An arginine projects from a helix of the target, the SDR family NAD(P)-dependent oxidoreductase of Thomasclavelia spiroformis, offering a positive charge beside a largely hydrophobic surface. The site also includes an exposed strand and a second helical patch, and a 91-residue minibinder is modelled across all three. Structures and changes in binding are predicted throughout, and none has been measured.

Target sequence: MEKDVVVLIGAGSIGVACARRIATGKHLIIGDINLKAAKKVEEDLYNAGFETSSIQVDLASRESILNVVKEALKYGNIKNVINAAGVSPSQAPIKKY

Starting binder: MLTAQERYIAILKKHGATVDYPPPFIAPEGMSPEERKRFIERIYANLVDFLLEAEKQGLKPVIYVAIDPTKPEDEQREKYLRQVDELLAKQ

Predicted structure:
């Protein structure tokens, strides 16, 4: 285990922009339910000089999300997570306890 | 008793995220209200399990992005990039 790992869940433009700031010198795992979308982002970032890999992530499948942990362990330890999955406008604001 | 959503949000906040809205997961079409609730709850529970596993590896910080498609993308992008810069400065 040799590197810090950044996990991006959700390969949308804002999540990717955050990842570009965090992932310098680290390994970036790009996760999305649409593997083609994740691979396109992986290719773009590889061409920009980042170290990346991609993985399909189905958040409704516990096995799928734990496979992200397995993928990360190939490179090092997870130090940062960018949770960028989903879209918010149809949900109520978070209620307080 | 915290729901899975509340647990997920708590872990996000523990690791430095600003959470203004719940994660905006959309269940597949054709589900009853009860099926949608269980589907969404399962997603939150899975994310909790993932973040707990990442905590064992020294997780910090976490960035939470909830995109509102009814608002300008440029403003939201700048907000989240500023949050990233602030969190990195604290490391």
């Amino acid at each position: 285990m040799e590197k810090d790992v950044v996990v991006l869940i959700g390969a949308g433009s804002i999540g990717v922009a955050c990842a570009r700031r965090i992932a310098t010198g680290k390994h970036l795992i790009i996760g999305d339910i649409n593997l083609k979308a994740a691979k396109k982002v992986e290719e773009d970032l590889y061409n920009a000089g980042f170290e990346t890999s991609s993985i399909q992530v189905d958040l409704a499948s516990r096995e799928s999300i734990l496979n992200v942990v397995k993928e990360a362990l190939k490179y090092g330890n997870i130090k940062n997570v960018i949770n960028a999955a989903g879209v918010s406008p149809s949900q109520a604001p978070i209620k307080k306890y | 008793m915290l729901t899975a959503q509340e647990r997920y949000i708590a872990i996000l906040k523990k690791h430095g995220a600003t959470v203004d809205y719940p994660p905006p997961f959309i269940a597949p079409e054709g589900m009853s209200p009860e099926e949608r609730k269980r589907f969404i709850e399962r997603i939150y529970a899975n994310l909790v399990d993932f973040l707990l596993e990442a905590e064992k590896q020294g997780l910090k910080p976490v960035i939470y992005v909830a995109i509102d498609p009814t608002k300008p993308e440029d403003e939201q992008r700048e907000k989240y990039l500023r949050q990233v810069d602030e969190l990195l400065a604290k490391q």

Initially, the binder's third helix lies against target Ile14, Ala17, Cys18 and that arginine, Arg21. Its strand pairs with the target's along Val81 to Asn83, while its second helix covers target Leu59, Ile65 and their neighbours. Substitutions always refer to the binder, and each variant is compared with the parent, the best design so far.

## P22L/L88F

Binder Pro22, in a loop, has no stable target contact, and Leu88, in the third helix, grazes target Arg21. Replacing both is predicted to be neutral, so the parent stays. Phe88 reaches target Ile22 and Asn80, but binder Val84 loses its contact with Ile22, suggesting that packing is merely redistributed. Leu22 makes no lasting contact.

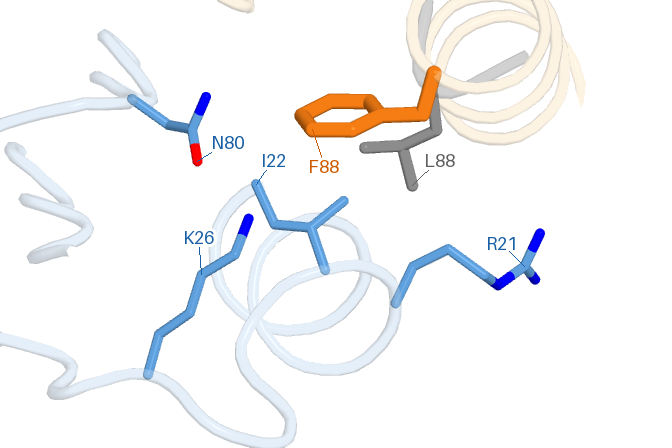
L88F near target Arg21, Ile22, Lys26 and Asn80, with the old side chain gray, the new one orange and target residues blue. Dashes in these pictures mark polar contacts in a single prediction; only those that persist from model to model count as bonds in the text.

## F50L/E73I

Phe50, in the binder's second helix, fills a hydrophobic patch of target Val7, Ile9, Ile65, Val68, Val69, Ile78 and Val81. Glu73, in the third, hydrogen-bonds to target Ser13 and rests on Ile14. Predicted binding is about the same, and neither substitution is kept. Leu50 reaches only Ile9 and Ile65, while Ile73 retains Ile14 without the hydrogen bond. A new salt bridge from binder Lys60 to target Asp4 may compensate, but the contacts do not readily explain such tolerance.

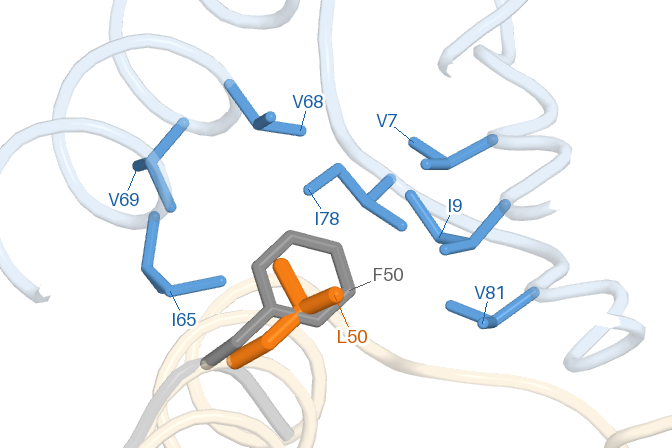
F50L among target Val7, Ile9, Ile65, Val68, Val69, Ile78 and Val81.

## P22K/I43V

The binder's noncontacting Pro22 becomes lysine, and Ile43, which meets target Leu59 and Ala60 from the second helix, becomes valine. The prediction is neutral, leaving the parent in place. Val43 keeps both partners and Lys22 finds none, so the extra methyl group of isoleucine appears dispensable.

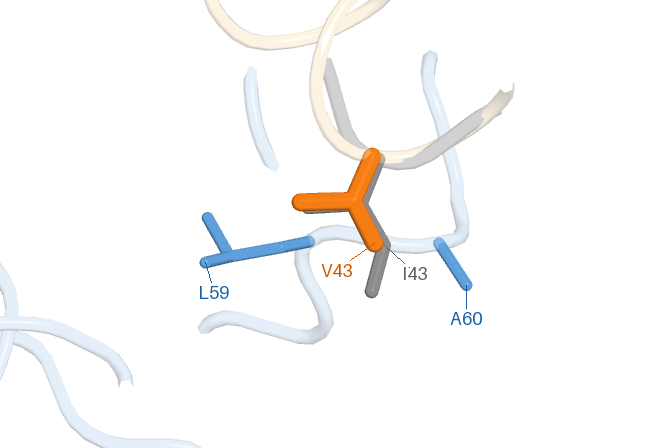
I43V beside target Leu59 and Ala60.

## G58I/K60T

Both positions lie in the loop before the binder's strand: Gly58 brushes target Ile78 and Lys79, and Lys60 shares a backbone hydrogen bond with Lys79. The pair is predicted to be deleterious and is dropped. Thr60 preserves that bond and adds contacts with Lys79, whereas Ile58 gains little and binder Leu59 loses target Val81. Two β-branched residues may restrict a loop that needs the freedom of glycine.

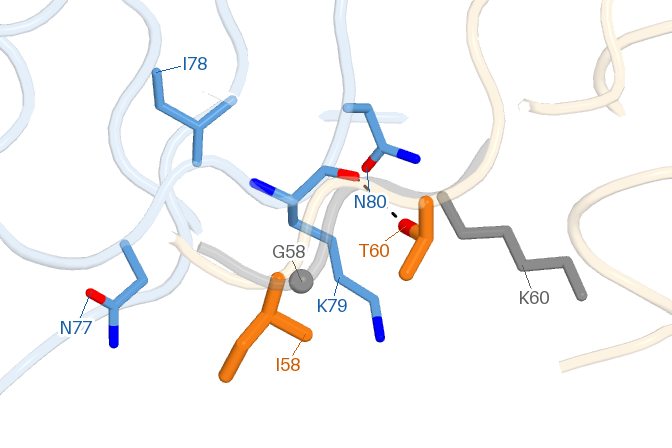
K60T and G58I alongside target Asn77, Ile78, Lys79 and Asn80.

## Y21N/D85L

Binder Tyr21, in a loop, lightly touches target Pro93 and Ile94, while Asp85, in the third helix, forms a salt bridge with Arg21. Predicted binding is much weaker, and the variant is discarded. The complex cannot be modelled with confidence, so no new contacts can be assigned. Leucine cannot pair with the arginine's charge, a plausible cause, although losing the aromatic ring could also disturb the binder's loop.

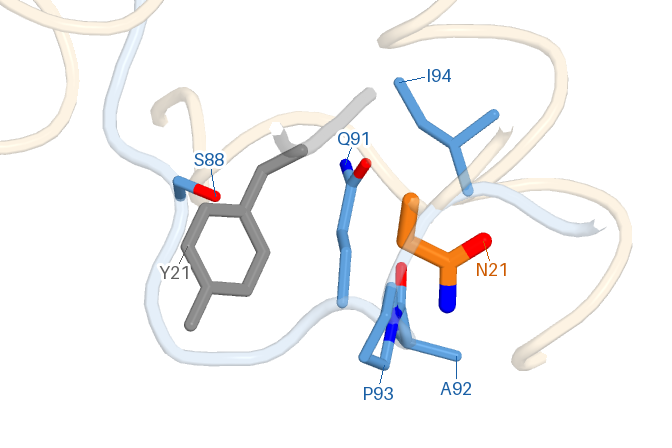
Y21N, with the variant laid onto the earlier design's pose, near target Ser88, Gln91, Ala92, Pro93 and Ile94.

## I26L/I67A

Of these two binder loop residues, Ile26 has no consistent partner and Ile67 lies against target Ile14. The combination is predicted to be beneficial and becomes the parent. Leu26 just reaches target Val87, Ala67 largely withdraws from Ile14, and binder Lys60 gains a salt bridge to target Asp4. Removing branched side chains may let the loops settle more comfortably, but the contacts give no clear explanation.

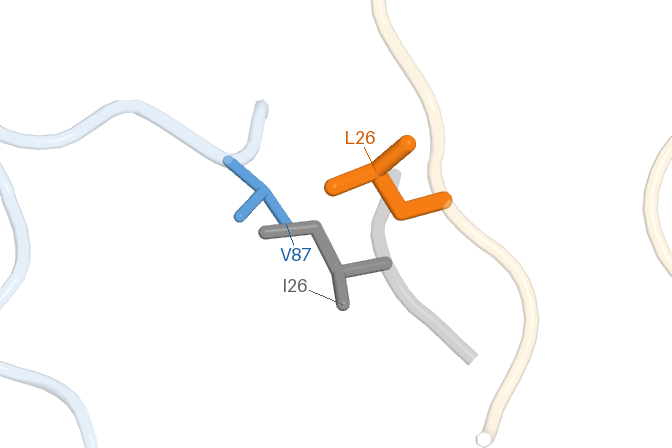
I26L near target Val87.

## N46S/Q91T

Asn46, in the binder's second helix, hydrogen-bonds to the backbone of target Leu59 and packs against Arg62. The binder's terminal Gln91 grazes target Asn80. Shortening both weakens predicted binding, so the parent is retained. Ser46 keeps the hydrogen bond but loses Arg62, Thr91 has no stable partner, and the bridge to target Asp4 disappears. Both positions may need longer polar side chains.

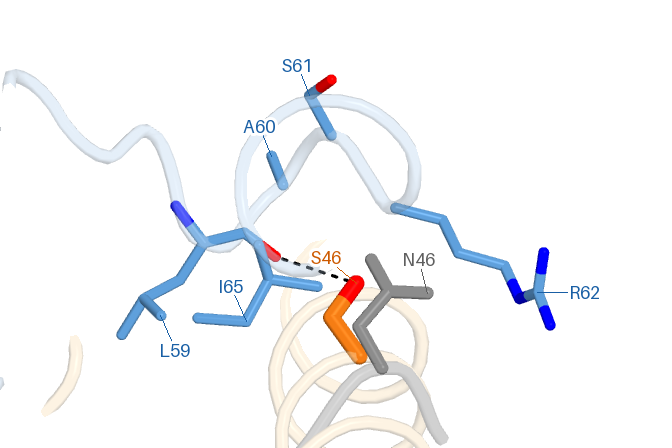
N46S beside target Leu59, Ala60, Ser61, Arg62 and Ile65.

## V65R/D85Y

Val65, just beyond the binder's strand, packs against target Ile14 and Ala84 and forms a backbone hydrogen bond with Asn83. Binder Asp85 pairs with target Arg21. Substituting both is predicted to be strongly deleterious, and neither is adopted. Arg65 keeps the backbone bond but loses the packing, and Tyr85 scarcely meets Arg21. A charge probably suits the hydrophobic site poorly. This second large loss involving Asp85 also points to its salt bridge, although neither variant isolates it.

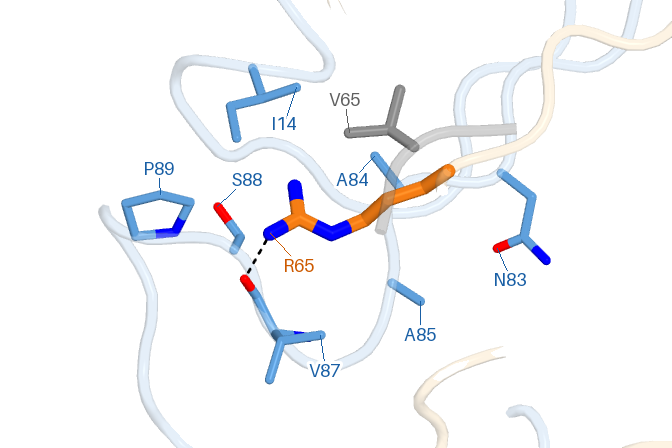
V65R near target Ile14, Asn83, Ala84, Ala85, Val87, Ser88 and Pro89.

## V62L/R77Y

Val62, on the binder's strand, rests on target Val81, and Arg77, in the third helix, on Ala17. Predicted binding is weaker, and the parent stands. Leu62 keeps Val81, while Tyr77 adds target Ile14 to Ala17. The contacts therefore do not account for the loss, though leucine's lower preference for strands could contribute.

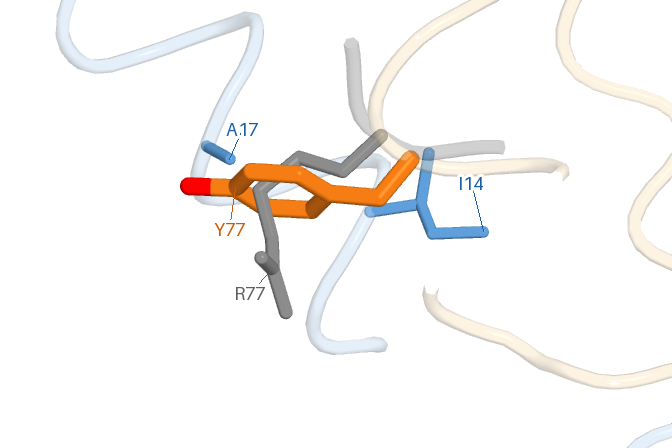
R77Y against target Ile14 and Ala17.

## D49N/L81Y

Asp49, in the binder's second helix, forms a salt bridge with target Arg62. Leu81, in the third, nestles among target Ala17, Cys18 and Arg21. The substitutions are predicted to be deleterious and are set aside. Uncharged Asn49 only skims Arg62, and Tyr81 loses Cys18. Either the missing charge pair or the poorer fit of a large ring could be responsible.

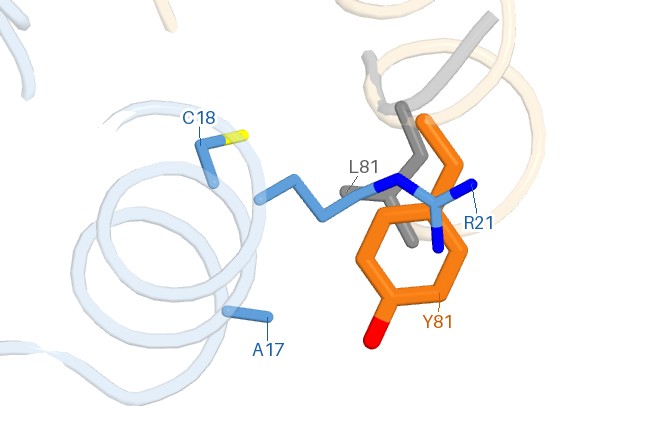
L81Y at target Ala17, Cys18 and Arg21.

## L26F/Y64W

Binder Leu26 has only glancing contact with target Val87, as does the strand residue Tyr64 with target Asn83. Enlarging both gives weaker predicted binding, so neither is carried forward. Phe26 brushes target Pro93 instead, and Trp64 packs against Asn83. Elsewhere, hydrophobic contacts increase, but binder Gln57 loses a hydrogen bond to target Lys79 and the Asp4 bridge breaks. The bulkier rings may shift the interface unfavourably.

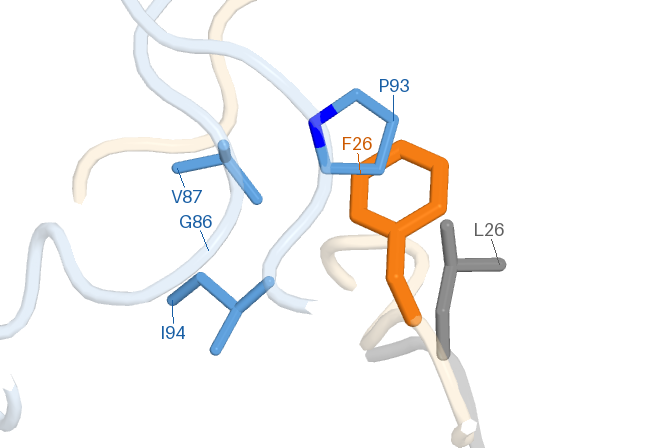
L26F near target Gly86, Val87, Pro93 and Ile94.

## K60R/I63V

Binder Lys60 bridges to target Asp4 and contacts Lys79 through both packing and a backbone bond. Ile63, on the strand, forms backbone bonds with target Val81 and Asn83 and packs against Ile82. These conservative substitutions are predicted to be deleterious, leaving the parent unchanged. Arg60 retains only the backbone bond, while Val63 keeps its partners. Lost lysine contacts or thinner packing on Ile82 may explain the result.

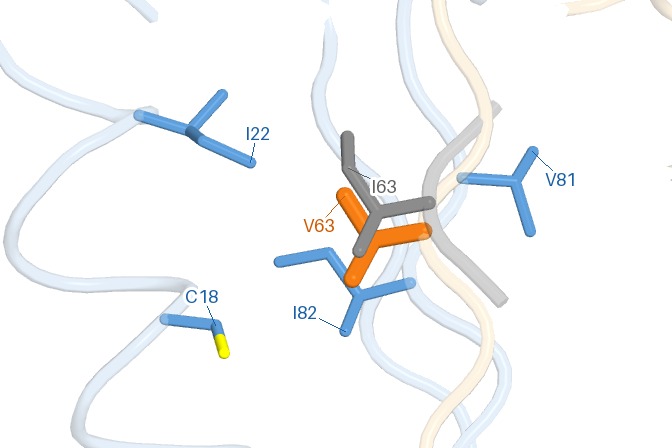
I63V among target Cys18, Ile22, Val81 and Ile82.

## Y21W/P61G

Binder Tyr21 has no persistent target contact in this parent, and Pro61, at the start of the strand, makes a backbone hydrogen bond to target Asn80. Predicted binding is stronger, and this variant becomes the parent. Trp21 still has no stable partner, but Gly61 pairs with the backbone of target Lys79 and Val81. Glycine supplies the amide hydrogen that proline lacks, probably improving strand pairing, although a contribution from tryptophan cannot be excluded. The Asp4 bridge is lost, so it appears inessential.

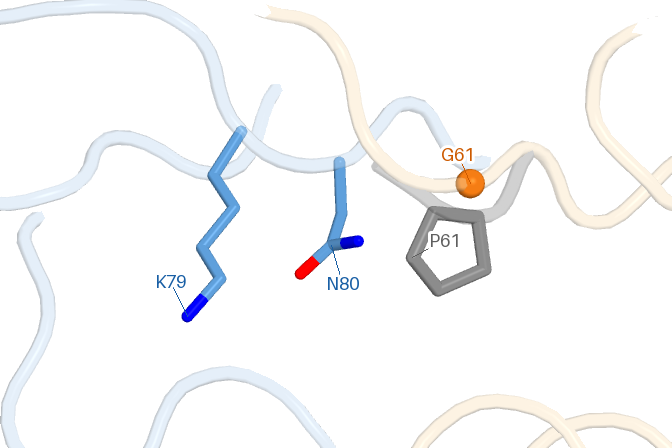
P61G beside target Lys79 and Asn80.

## L87V/Q91E

Leu87, in the binder's third helix, grazes target Ile22 and Asn80. Binder Gln91 now packs against target Lys79 and hydrogen-bonds to Asn80. The effect is predicted to be neutral, and the parent is kept. Val87 settles on Ile22, and Glu91 adds salt bridges to target Lys26 and Lys79. Such exposed pairs may gain little over interactions with water.

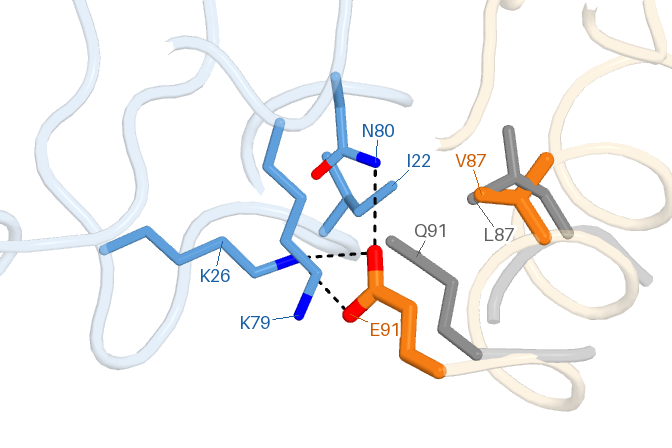
Q91E and L87V near target Ile22, Lys26, Lys79 and Asn80.

## Y64N/Q91E

The substitution of binder Gln91, which contacts target Lys79 and Asn80, recurs alongside replacement of Tyr64, which skims target Asn83. This pairing is predicted to be beneficial and gives a new parent. Asn64 hydrogen-bonds to Asn83, while Glu91 bridges to target Lys26 and keeps its bond to Asn80. Binder Leu88 also gains packing on target Arg21. The contrast with the preceding variant suggests that a small polar residue suits position 64, but the two substitutions may act together.

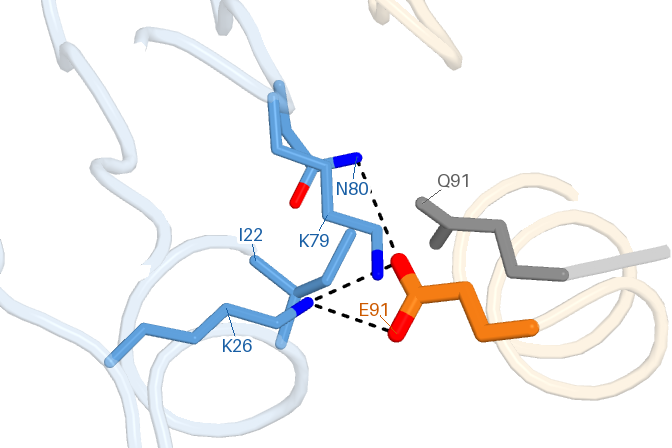
Q91E beside target Ile22, Lys26, Lys79 and Asn80.

## A66G/L87V

Ala66, in the loop after the binder's strand, lightly touches target Val87, and binder Leu87 now packs against target Ile22. Predicted binding is essentially unchanged, so the parent remains. Gly66 loses its contact, and the binder's new valine keeps Ile22. The hydrogen bond from binder Asn64 to target Asn83 also disappears, suggesting that this bond alone does not explain the preceding gain.

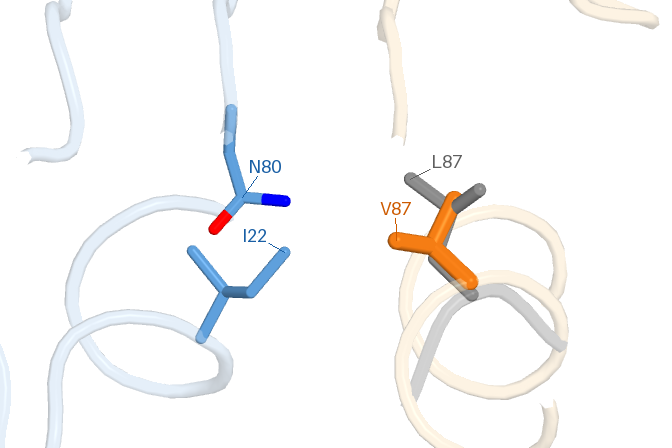
L87V near target Ile22 and Asn80.

## I43W/L87A

Binder Ile43 packs against target Leu59 and Ala60, and Leu87 against Ile22. Enlarging one and trimming the other is predicted to be neutral, and neither is retained. Trp43 extends to target Ala85, whereas Ala87 has no lasting contact and the Asn64 hydrogen bond is again absent. The gain and losses may cancel, or both positions may simply be permissive.

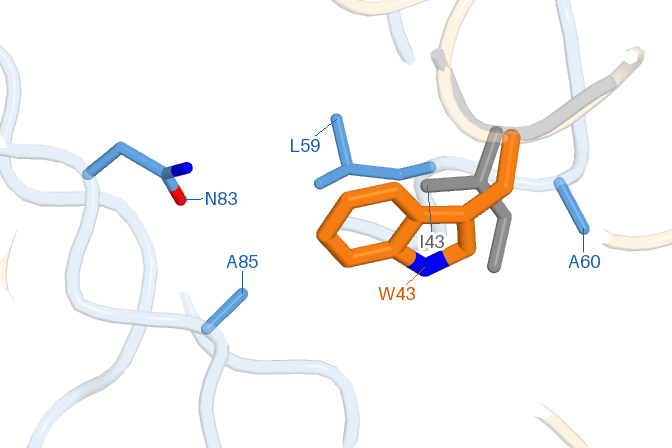
I43W near target Leu59, Ala60, Asn83 and Ala85.

## What the predictions favor

The best design carries Y21W/I26L/P61G/Y64N/I67A/Q91E. Its interface is modelled with confidence, and its predicted binding is much stronger than that of the starting binder.

Final binder: MLTAQERYIAILKKHGATVDWPPPFLAPEGMSPEERKRFIERIYANLVDFLLEAEKQGLKGVINVAADPTKPEDEQREKYLRQVDELLAKE

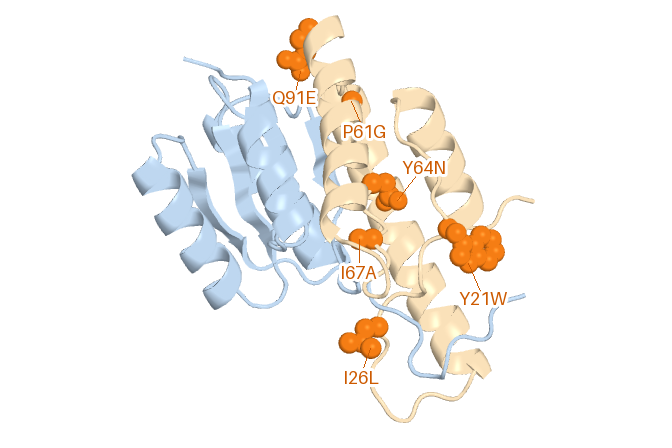
The whole final complex, with the target pale blue, the binder pale orange and side chains that differ from the start as orange spheres.

Because substitutions come in pairs, preferences at single positions remain inferences. The predictions favor a binder strand that pairs with target Lys79 to Asn83, with glycine rather than proline at binder position 61, isoleucine at 63 and a small polar residue at 64. Beside it, aliphatic Val65 and Leu81 suit the target surface around Ile14, Ala17 and Cys18. Binder Phe50 covers the other hydrophobic patch, although leucine is tolerated in one combination, and positions 22, 43 and 87 accept varied side chains.

The predictions also favor acidic residues facing the target's arginines, above all Asp85 at Arg21 and also Asp49 at Arg62, with Asn46 nearby. Glu91 complements target Lys26, though its individual benefit is uncertain. The changes to avoid are removing the acids opposite the arginines, placing a charge at binder position 65, introducing β-branched residues together at 58 and 60, and adding aromatic bulk at 26, 64, 77 or 81 merely to increase contact.